# Mutating a minibinder against EEF1A lysine methyltransferase 3

The surface this binder covers on EEF1A lysine methyltransferase 3 is built mostly from loops, with a few residues supplied by helices and strands. It mixes aromatic and aliphatic side chains with acidic and basic ones. The binder is a 78-residue miniprotein with two helices.

Target sequence: MASSRTDPETEPESVFPREIRLFTDSYSESSRFCFCGHELSITQNFGSRLGVAARVWDAALSLCDYFESQNVDFRGKKVIELGAGTGIVGILAALQGGDVTITDLPVALEQIQDNVHANVPPGGRARVCALSWGIDQHVFPGNYDLVLGADIVYLEPTFPLLLGTLRHLCGPHGTIYLASKMRAEHGAETFFRRLLPQHFHLELAQRDEDVNVNIYRARHREVAPAGQHPFC

Starting binder: GLTREEIEYDERQIKKISRILGILSKQIAALGAFMERTKARGEASEHQMLIYRTVAQRLVLAFEDDTREREARARRLQ

Here is the predicted structure of the unmutated complex.
């Protein structure tokens, strides 16, 4: 029984041929992070599967720091994270009481799930789902209170797809938080100066010069300013 | 300035990054070869693989930038 079923899922329905599955040269490490009084143990994996970059980048750390320093309230909030990587941002949101859906490409989900299991106790609300921008966002409701992303603005061909995904997911009174390291080669300035403002009121919530990270906060343009009375 | 411990930490990170870059380089090459063999099929798998290859290329740039930042810190001590 200690099964040597070494290859039940390496067979033909994979879009990745066998030579791509030879990405067995991989690297893994675990690190501890502390935010909002929680100690998180996050495993970071590289090269175990195609396209996986489960590193905790500066943008994710800056966003976690920002949530801590600003006492952002996650309790009672419907939260979705895009391009989660290790999942650290969404995990923190869940530990802070959010009802969190943590998303990335299918190849990253196992690693994110492992980090959720290691850090989110029973009774915490964190689920891990596949989401390919511009393809299957519509299986998710369009009523999230918070939409989170750390260092997800770096692939120019995906920018229109990301924008459409944000427009669908963010509820009419929802808030989008995007943290980005502002590398010139990523095209982030085009996304934040041209694309995102076409549909959202965008403000720079914080800039960290030491690590070159901007945190942007965005809300739908037709939404009344915060503090307008809701009916009900 | 950096302490000896901080310098040694940065040196270890640079070696780790070099290993990661080697892994990503192999992934990029394998994706390119696969995409070239299958592009006549015009399937969604080809589009997905283009995305994965582009992600890997951008990760290479991010890791190279990390290396440059660590090297620049060492030079400022002089």
């Amino acid at each position: 029984m200690a099964s040597s079923r070494t290859d039940p899922e390496t067979e033909p329905e994979s879009v990745f041929p066998r030579e791509i599955r030879l990405f067995t040269d991989s690297y893994s490490e675990s690190s501890r992070f502390c935010f909002c009084g929680h100690e998180l143990s996050i495993t970071q994996n590289f090269g175990s599967r195609l396209g996986v970059a489960a590193r905790v980048w500066d943008a994710a750390l800056s966003l976690c720091d920002y949530f801590e320093s600003q006492n952002v309230d996650f309790r009672g909030k419907k939260v979705i994270e895009l391009g989660a990587g290790t999942g650290i941002v969404g995990i923190l949101a869940a530990l802070q009481g959010g009802d969190v859906t943590i998303t990335d490409l299918p190849v990253a989900l196992e690693q994110i799930q492992d980090n959720v299991h290691a850090n989110v106790p029973p009774g915490g609300r964190a689920r891990v789902c596949a989401l390919s921008w511009g393809i299957d966002q519509h299986v998710f409701p369009g009523n999230y209170d918070l939409v989170l992303g750390a260092d997800i603005v770096y692939l120019e061909p995906t920018f229109p797809l990301l924008l459409g995904t944000l427009r669908h997911l963010c509820g009419p009174h929802g808030t989008i938080y995007l943290a980005s390291k502002m590398r010139a080669e990523h095209g982030a300035e085009t996304f934040f100066r041209r694309l995102l403002p076409q549909h959202f009121h965008l403000e720079l919530a914080q800039r960290d010069e030491d690590v070159n990270v901007n945190i942007y906060r965005a809300r739908h343009r037709e939404v009344a300013p915060a503090g307008q009375h809701p009916f009900c | 300035g950096l302490t000896r411990e901080e310098i040694e930490y940065d040196e270890r990170q640079i070696k780790k990054i070099s290993r990661i870059l080697g892994i990503l380089s192999k992934q990029i090459a394998a994706l390119g070869a696969f995409m070239e063999r299958t592009k006549a099929r015009g399937e969604a798998s080809e589009h997905q693989m283009l995305i994965y290859r582009t992600v890997a290329q951008r990760l290479v740039l991010a890791f190279e930038d990390d290396t440059r930042e660590r090297e620049a810190r060492a030079r400022r001590l002089q």

All structures and binding effects here come from computation, and none is measured. Each design is compared with the parent sequence, meaning the best one so far. Mutations always refer to the binder.

## K26R

K26R, in helix 1, is predicted to leave binding essentially unchanged. The swap keeps a positive charge on a long side chain. Neither version can be placed reliably on the target, so there are no contacts to interpret. The starting binder remains the parent.

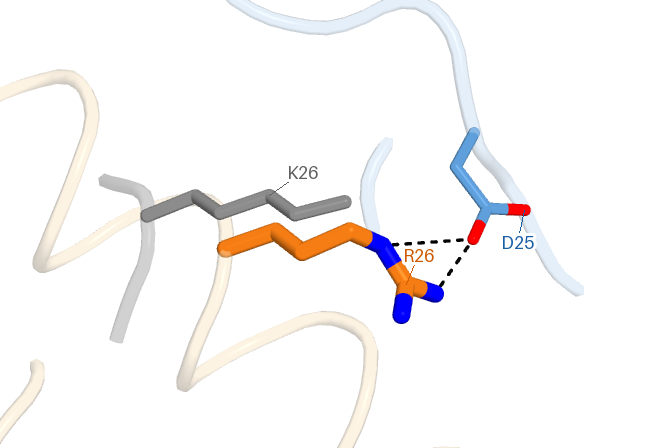
K26R near target D25, with the old side chain in gray, the new one in orange and target residues in blue. The close-ups each come from a single predicted structure, whose polar contacts are dashed; the text counts only contacts that most of the models share.

## F34Y+M35I

With F34Y+M35I, both in helix 1, the binder is predicted to bind more tightly. Where the parent has no dependable placement, this design settles onto the target, with Y34 against target P17, E19 and I20. Binder I35 makes no consistent contact.

Tyrosine keeps the aromatic ring and adds a hydroxyl, which plausibly suits a patch that is part nonpolar and part charged. However, I35 could act indirectly, so the gain belongs to the pair. This design becomes the parent sequence.

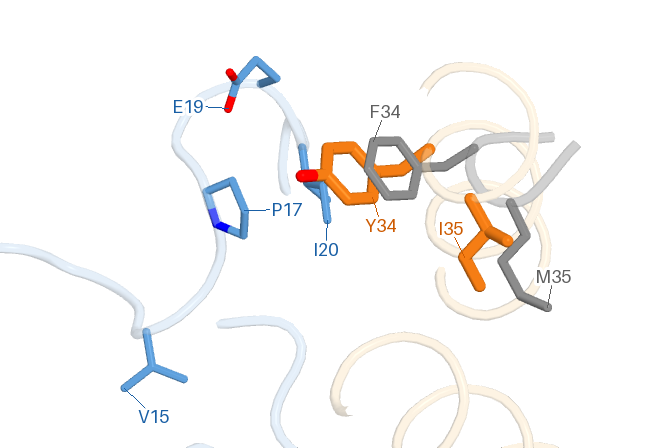
F34Y+M35I, shown with target V15, P17, E19 and I20.

## E71R

E71R, in helix 2, is predicted to be harmless but no help. Neither side chain engages the target consistently, which probably explains why even a charge reversal matters so little. The parent is kept.

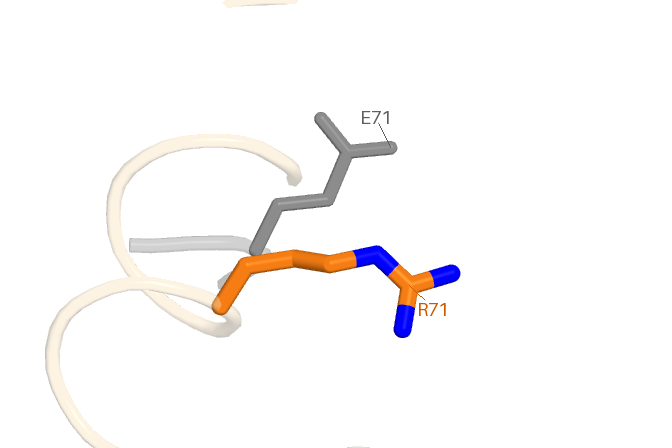
E71R, with no target residue close enough to be drawn.

## I23L+L31F

The helix 1 pair I23L+L31F scores below the parent. Binder I23 normally rests on target D25, S26 and Y27, while binder L31 meets target F16 and L50. After the change, the binder's position becomes uncertain.

Both replacements are hydrophobic, but leucine branches at a different carbon from isoleucine, and phenylalanine is larger and flatter than leucine. A poorer fit at either site could be responsible. Neither mutation is retained.

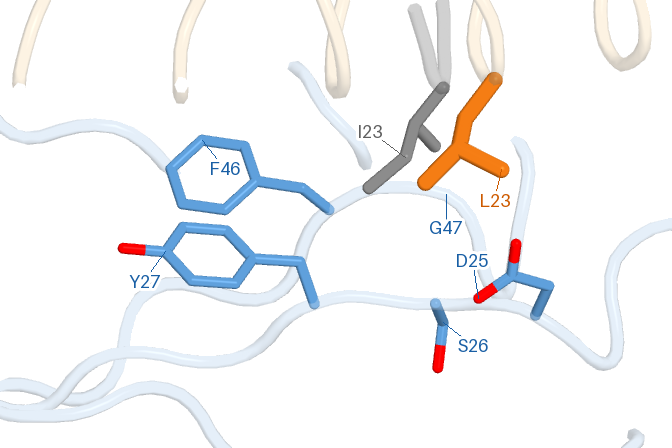
I23L beside target D25, S26, Y27, F46 and G47.

## L24V+K26V

L24V+K26V, also in helix 1, is predicted to bind more weakly. In the parent, binder L24 only grazes target A53, and binder K26 forms a salt bridge with target D25. The mutant has no reliable bound arrangement.

Valine cannot make that salt bridge, and its branching near the backbone is generally unfavorable in helices. Either effect might contribute. The pair is discarded.

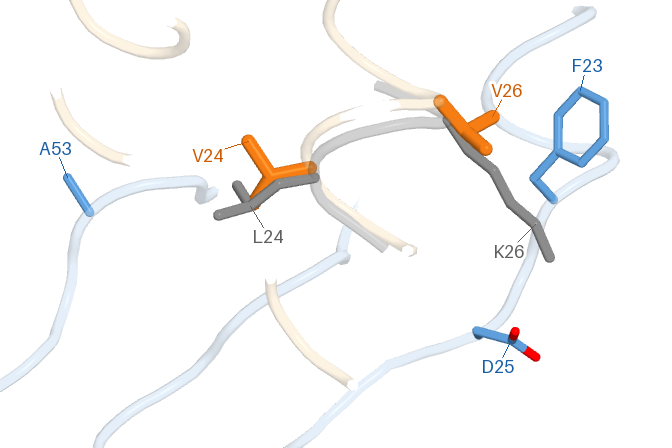
L24V+K26V, shown with target F23, D25 and A53.

## I20F

Predicted binding holds about level with I20F. This helix 1 position lies against target Y27 and F46, and the new ring keeps both partners while reaching target R55.

Elsewhere, binder L24, L31 and A62 pick up target F46, L22 and R183, respectively, while binder R58 loses target L155 and binder L59 loses target A53. The larger residue seems to redistribute contacts without a net benefit, and the parent stands.

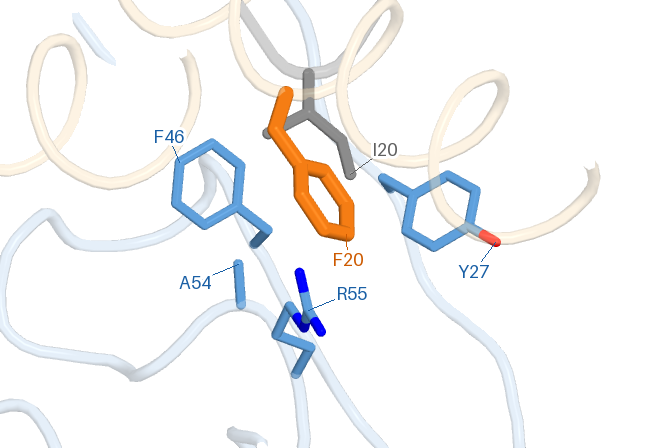
I20F among target Y27, F46, A54 and R55.

## I23Q+R58I

I23Q+R58I is predicted to bind far worse. The parent uses I23, in helix 1, against target D25, S26 and Y27, and R58, in helix 2, against target Y154 and L155. The mutant cannot be located on the target with confidence.

Glutamine puts a polar amide where a hydrocarbon touched a ring, and isoleucine lacks arginine's reach and hydrogen-bonding ability. Both helices may lose their footing, but the two effects cannot be separated. The parent is unchanged.

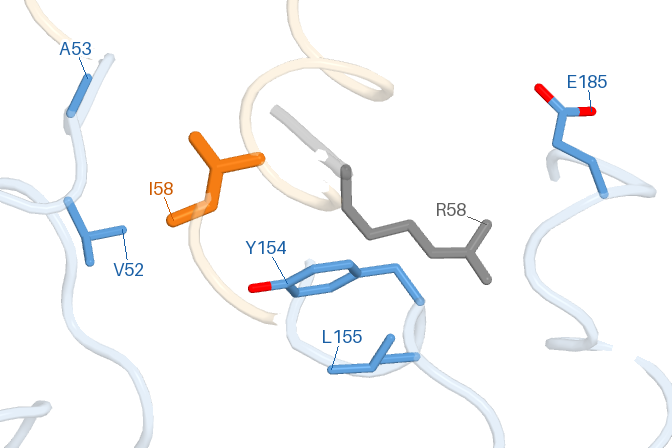
R58I, with the variant laid onto the parent's pose, near target V52, A53, Y154, L155 and E185.

## L31H

On its own, L31H is predicted to be harmful. Leucine at this helix 1 position nestles against target F16 and L50, whereas histidine leaves the binder without a well-defined placement.

A polar ring is probably a poor match for these greasy neighbors. The earlier design containing L31F also suffered, so shape may count as well as polarity. Leucine stays.

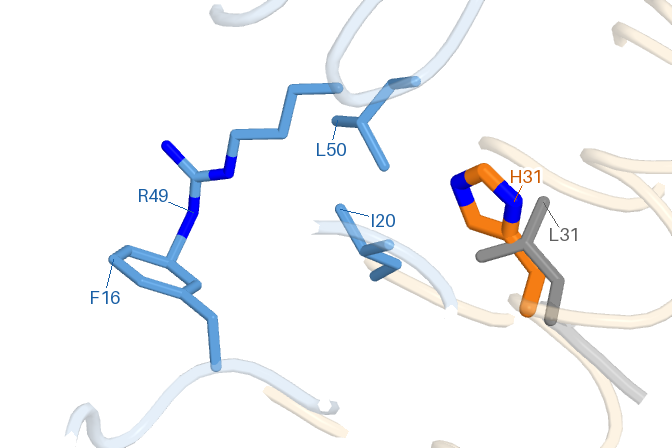
L31H near target F16, I20, R49 and L50.

## I20V

I20V scores about the same as the parent. Although one carbon smaller, valine still reaches target Y27 and F46 from helix 1. Together with I20F, this suggests that the site accepts nonpolar side chains of quite different sizes. Isoleucine is retained.

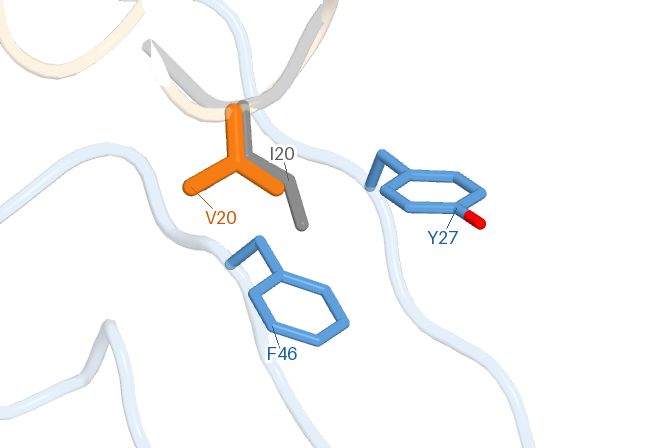
I20V against target Y27 and F46.

## Y52W

In helix 2, Y52W makes no appreciable difference to predicted binding. Tyrosine touches target F16, V52, L105 and V107. Tryptophan keeps the last two and trades the others for target G51. The bigger ring apparently offers an equivalent way to cover this nonpolar area, and it is not adopted.

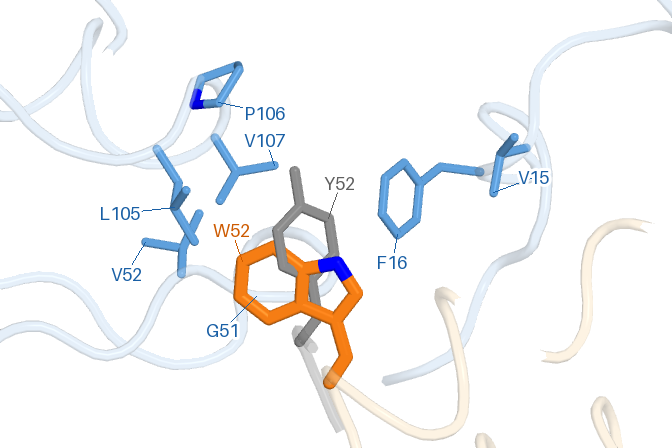
Y52W surrounded by target V15, F16, G51, V52, L105, P106 and V107.

## T54V

The helix 2 mutation T54V is predicted to bind much more tightly. Threonine contacts target L155, while valine contacts both L155 and Y154. The two side chains are nearly the same shape, but valine has a methyl in place of the hydroxyl, which likely makes it easier to bury against these target residues.

The binder also repositions. Its H47, L50 and I51 now meet target I135, T158 and V15, respectively. In exchange, binder Y52 leaves target V107, binder R58 leaves target L155, and binder L59 leaves target W57. The benefit may therefore extend beyond the mutated site. This design is the new parent sequence.

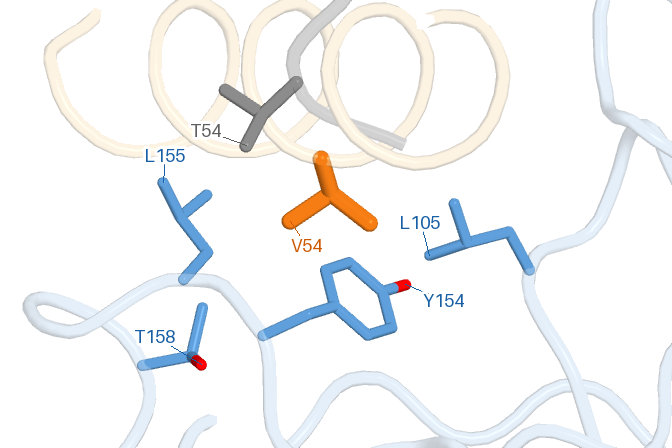
T54V, with the old binder laid onto the new pose, near target L105, Y154, L155 and T158.

## R19I+L50M

R19I+L50M is predicted to bind about as well as the parent. In helix 1, R19 forms a salt bridge with target D25, hydrogen-bonds to the backbone of target S26 and lies along target Y27. Isoleucine merely brushes Y27. In helix 2, methionine keeps leucine's contact with target T158 and adds target P157.

Binder I23 also exchanges target Y27 for G47, and binder Y52 loses its hydrogen bond to the backbone of target V15. Either the polar contacts are dispensable or the new packing compensates for them. The parent is kept.

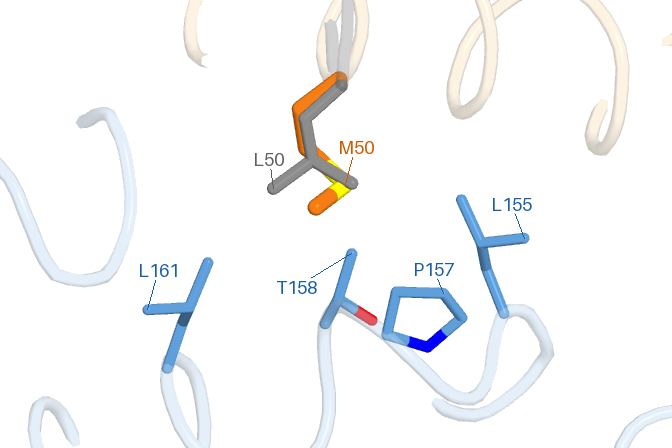
L50M beside target L155, P157, T158 and L161.

## L24I+L61F

Weaker binding is predicted for L24I+L61F. Position 24, in helix 1, stays marginal, exchanging a light touch on target F46 for one on target R55. Position 61, in helix 2, keeps target W57, Y154, R183 and H186 as neighbors.

These local contacts do not explain the decline, but others may. Binder Q57 loses target L155, binder A62 loses target W57, and binder E64 loses its hydrogen bond to target H186. Binder R68 also approaches the like-charged target R183. The bulkier F61 could be displacing its helix, though L24I cannot be excluded. Both mutations are dropped.

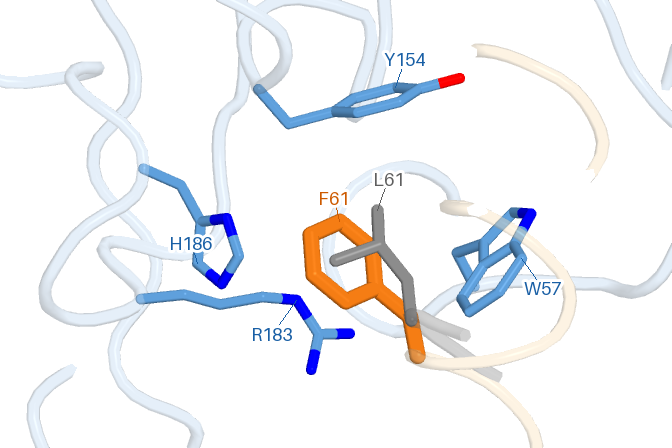
L61F among target W57, Y154, R183 and H186.

## L31T

L31T scores far below the parent. Leucine here contacts target F16 and I20, while threonine keeps I20 but exchanges F16 for target L50.

The whole binder moves. Its Q13 and F63 reach target R55, and its Y52 meets target L50. However, binder R19 loses its hydrogen bond to target S26, and binder H47 and L50 leave target I135 and T158. As with histidine, a polar side chain of a different shape seems unable to replace leucine, so the parent stands.

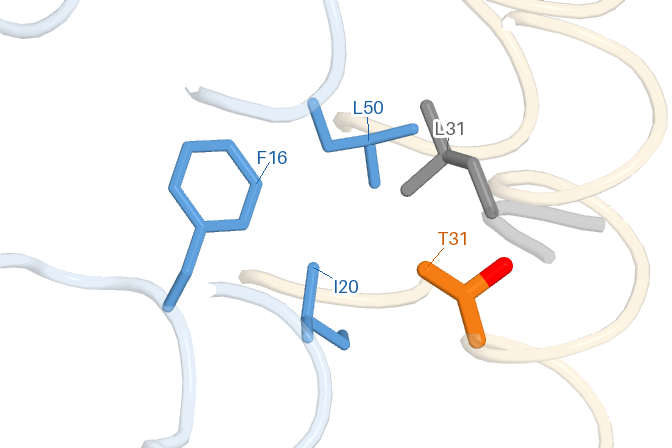
L31T near target F16, I20 and L50.

## K16V+H47V

For K16V+H47V, the prediction is much worse binding. Position 16, in helix 1, still touches target Y27 but loses its salt bridge with target E29. Position 47, in helix 2, no longer holds contact with target I135.

The binder slides into a different arrangement, with its Q13, K26 and M49 gaining contacts to target R55, D25 and F16. Meanwhile, its R19, I20 and L50 lose contacts with target S26, Y27 and T158, respectively. Short valines may fail to secure these outlying sites, although neither mutation is tested alone. The pair is not carried forward.

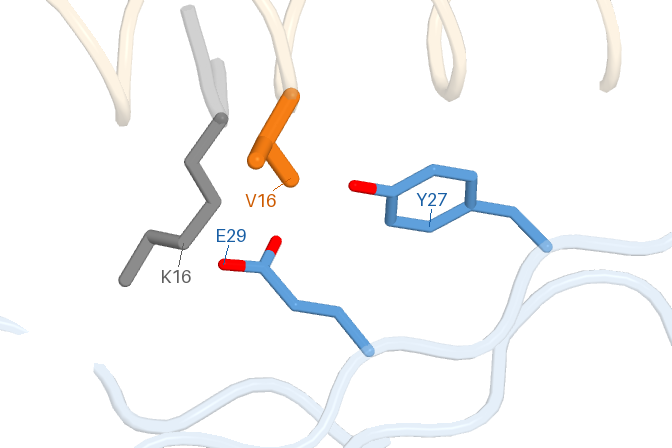
K16V, with the old binder laid onto the new pose, near target Y27 and E29.

## The best design and what the target wants

The best design carries F34Y+M35I+T54V. It is predicted to bind far better than the starting binder, with a confidently modelled interface.

Final binder: GLTREEIEYDERQIKKISRILGILSKQIAALGAYIERTKARGEASEHQMLIYRVVAQRLVLAFEDDTREREARARRLQ

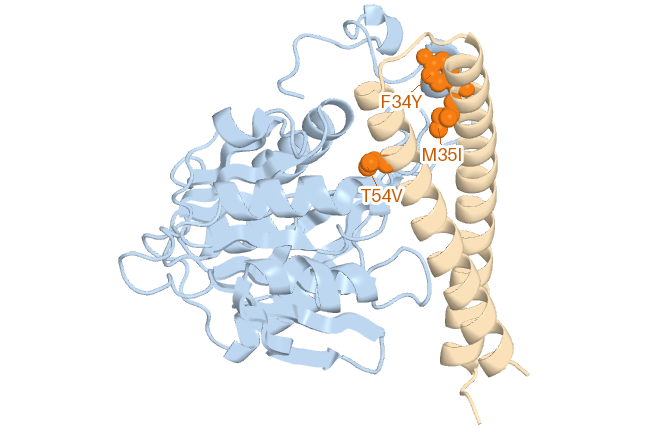
The final complex, with the target in pale blue, the binder in pale orange and side chains that differ from the start as orange spheres.

On helix 1, the predictions favor leucine at 31, against target F16 and I20, and support keeping Y34, introduced with I35, beside target P17 and I20. Binder positions 20 and 23 cover target Y27 and F46. Position 20 accepts valine, isoleucine or phenylalanine, while isoleucine is the safest choice at 23. Binder K16 and K26 complement target E29 and D25, and both designs that remove one of these charges fare worse, though each carries another mutation. Binder R19 appears replaceable, at least alongside L50M.

On helix 2, the clearest predicted preference is for nonpolar valine over threonine at 54, against target Y154 and L155. Binder R58 and L61 sit against target W57 and Y154, and binder H47 reaches target I135. All are best kept, on evidence from paired mutations. Position 52 tolerated either tyrosine or tryptophan before T54V. Binder D65 forms salt bridges with target K181 and R183, and binder D66 with target R55, though their contributions are untested.

The predictions argue against polar residues at 31 and 54, and for caution in removing salt bridges or adding bulk where side chains already fit. They offer no gain from reversing the charge at 71, away from the interface.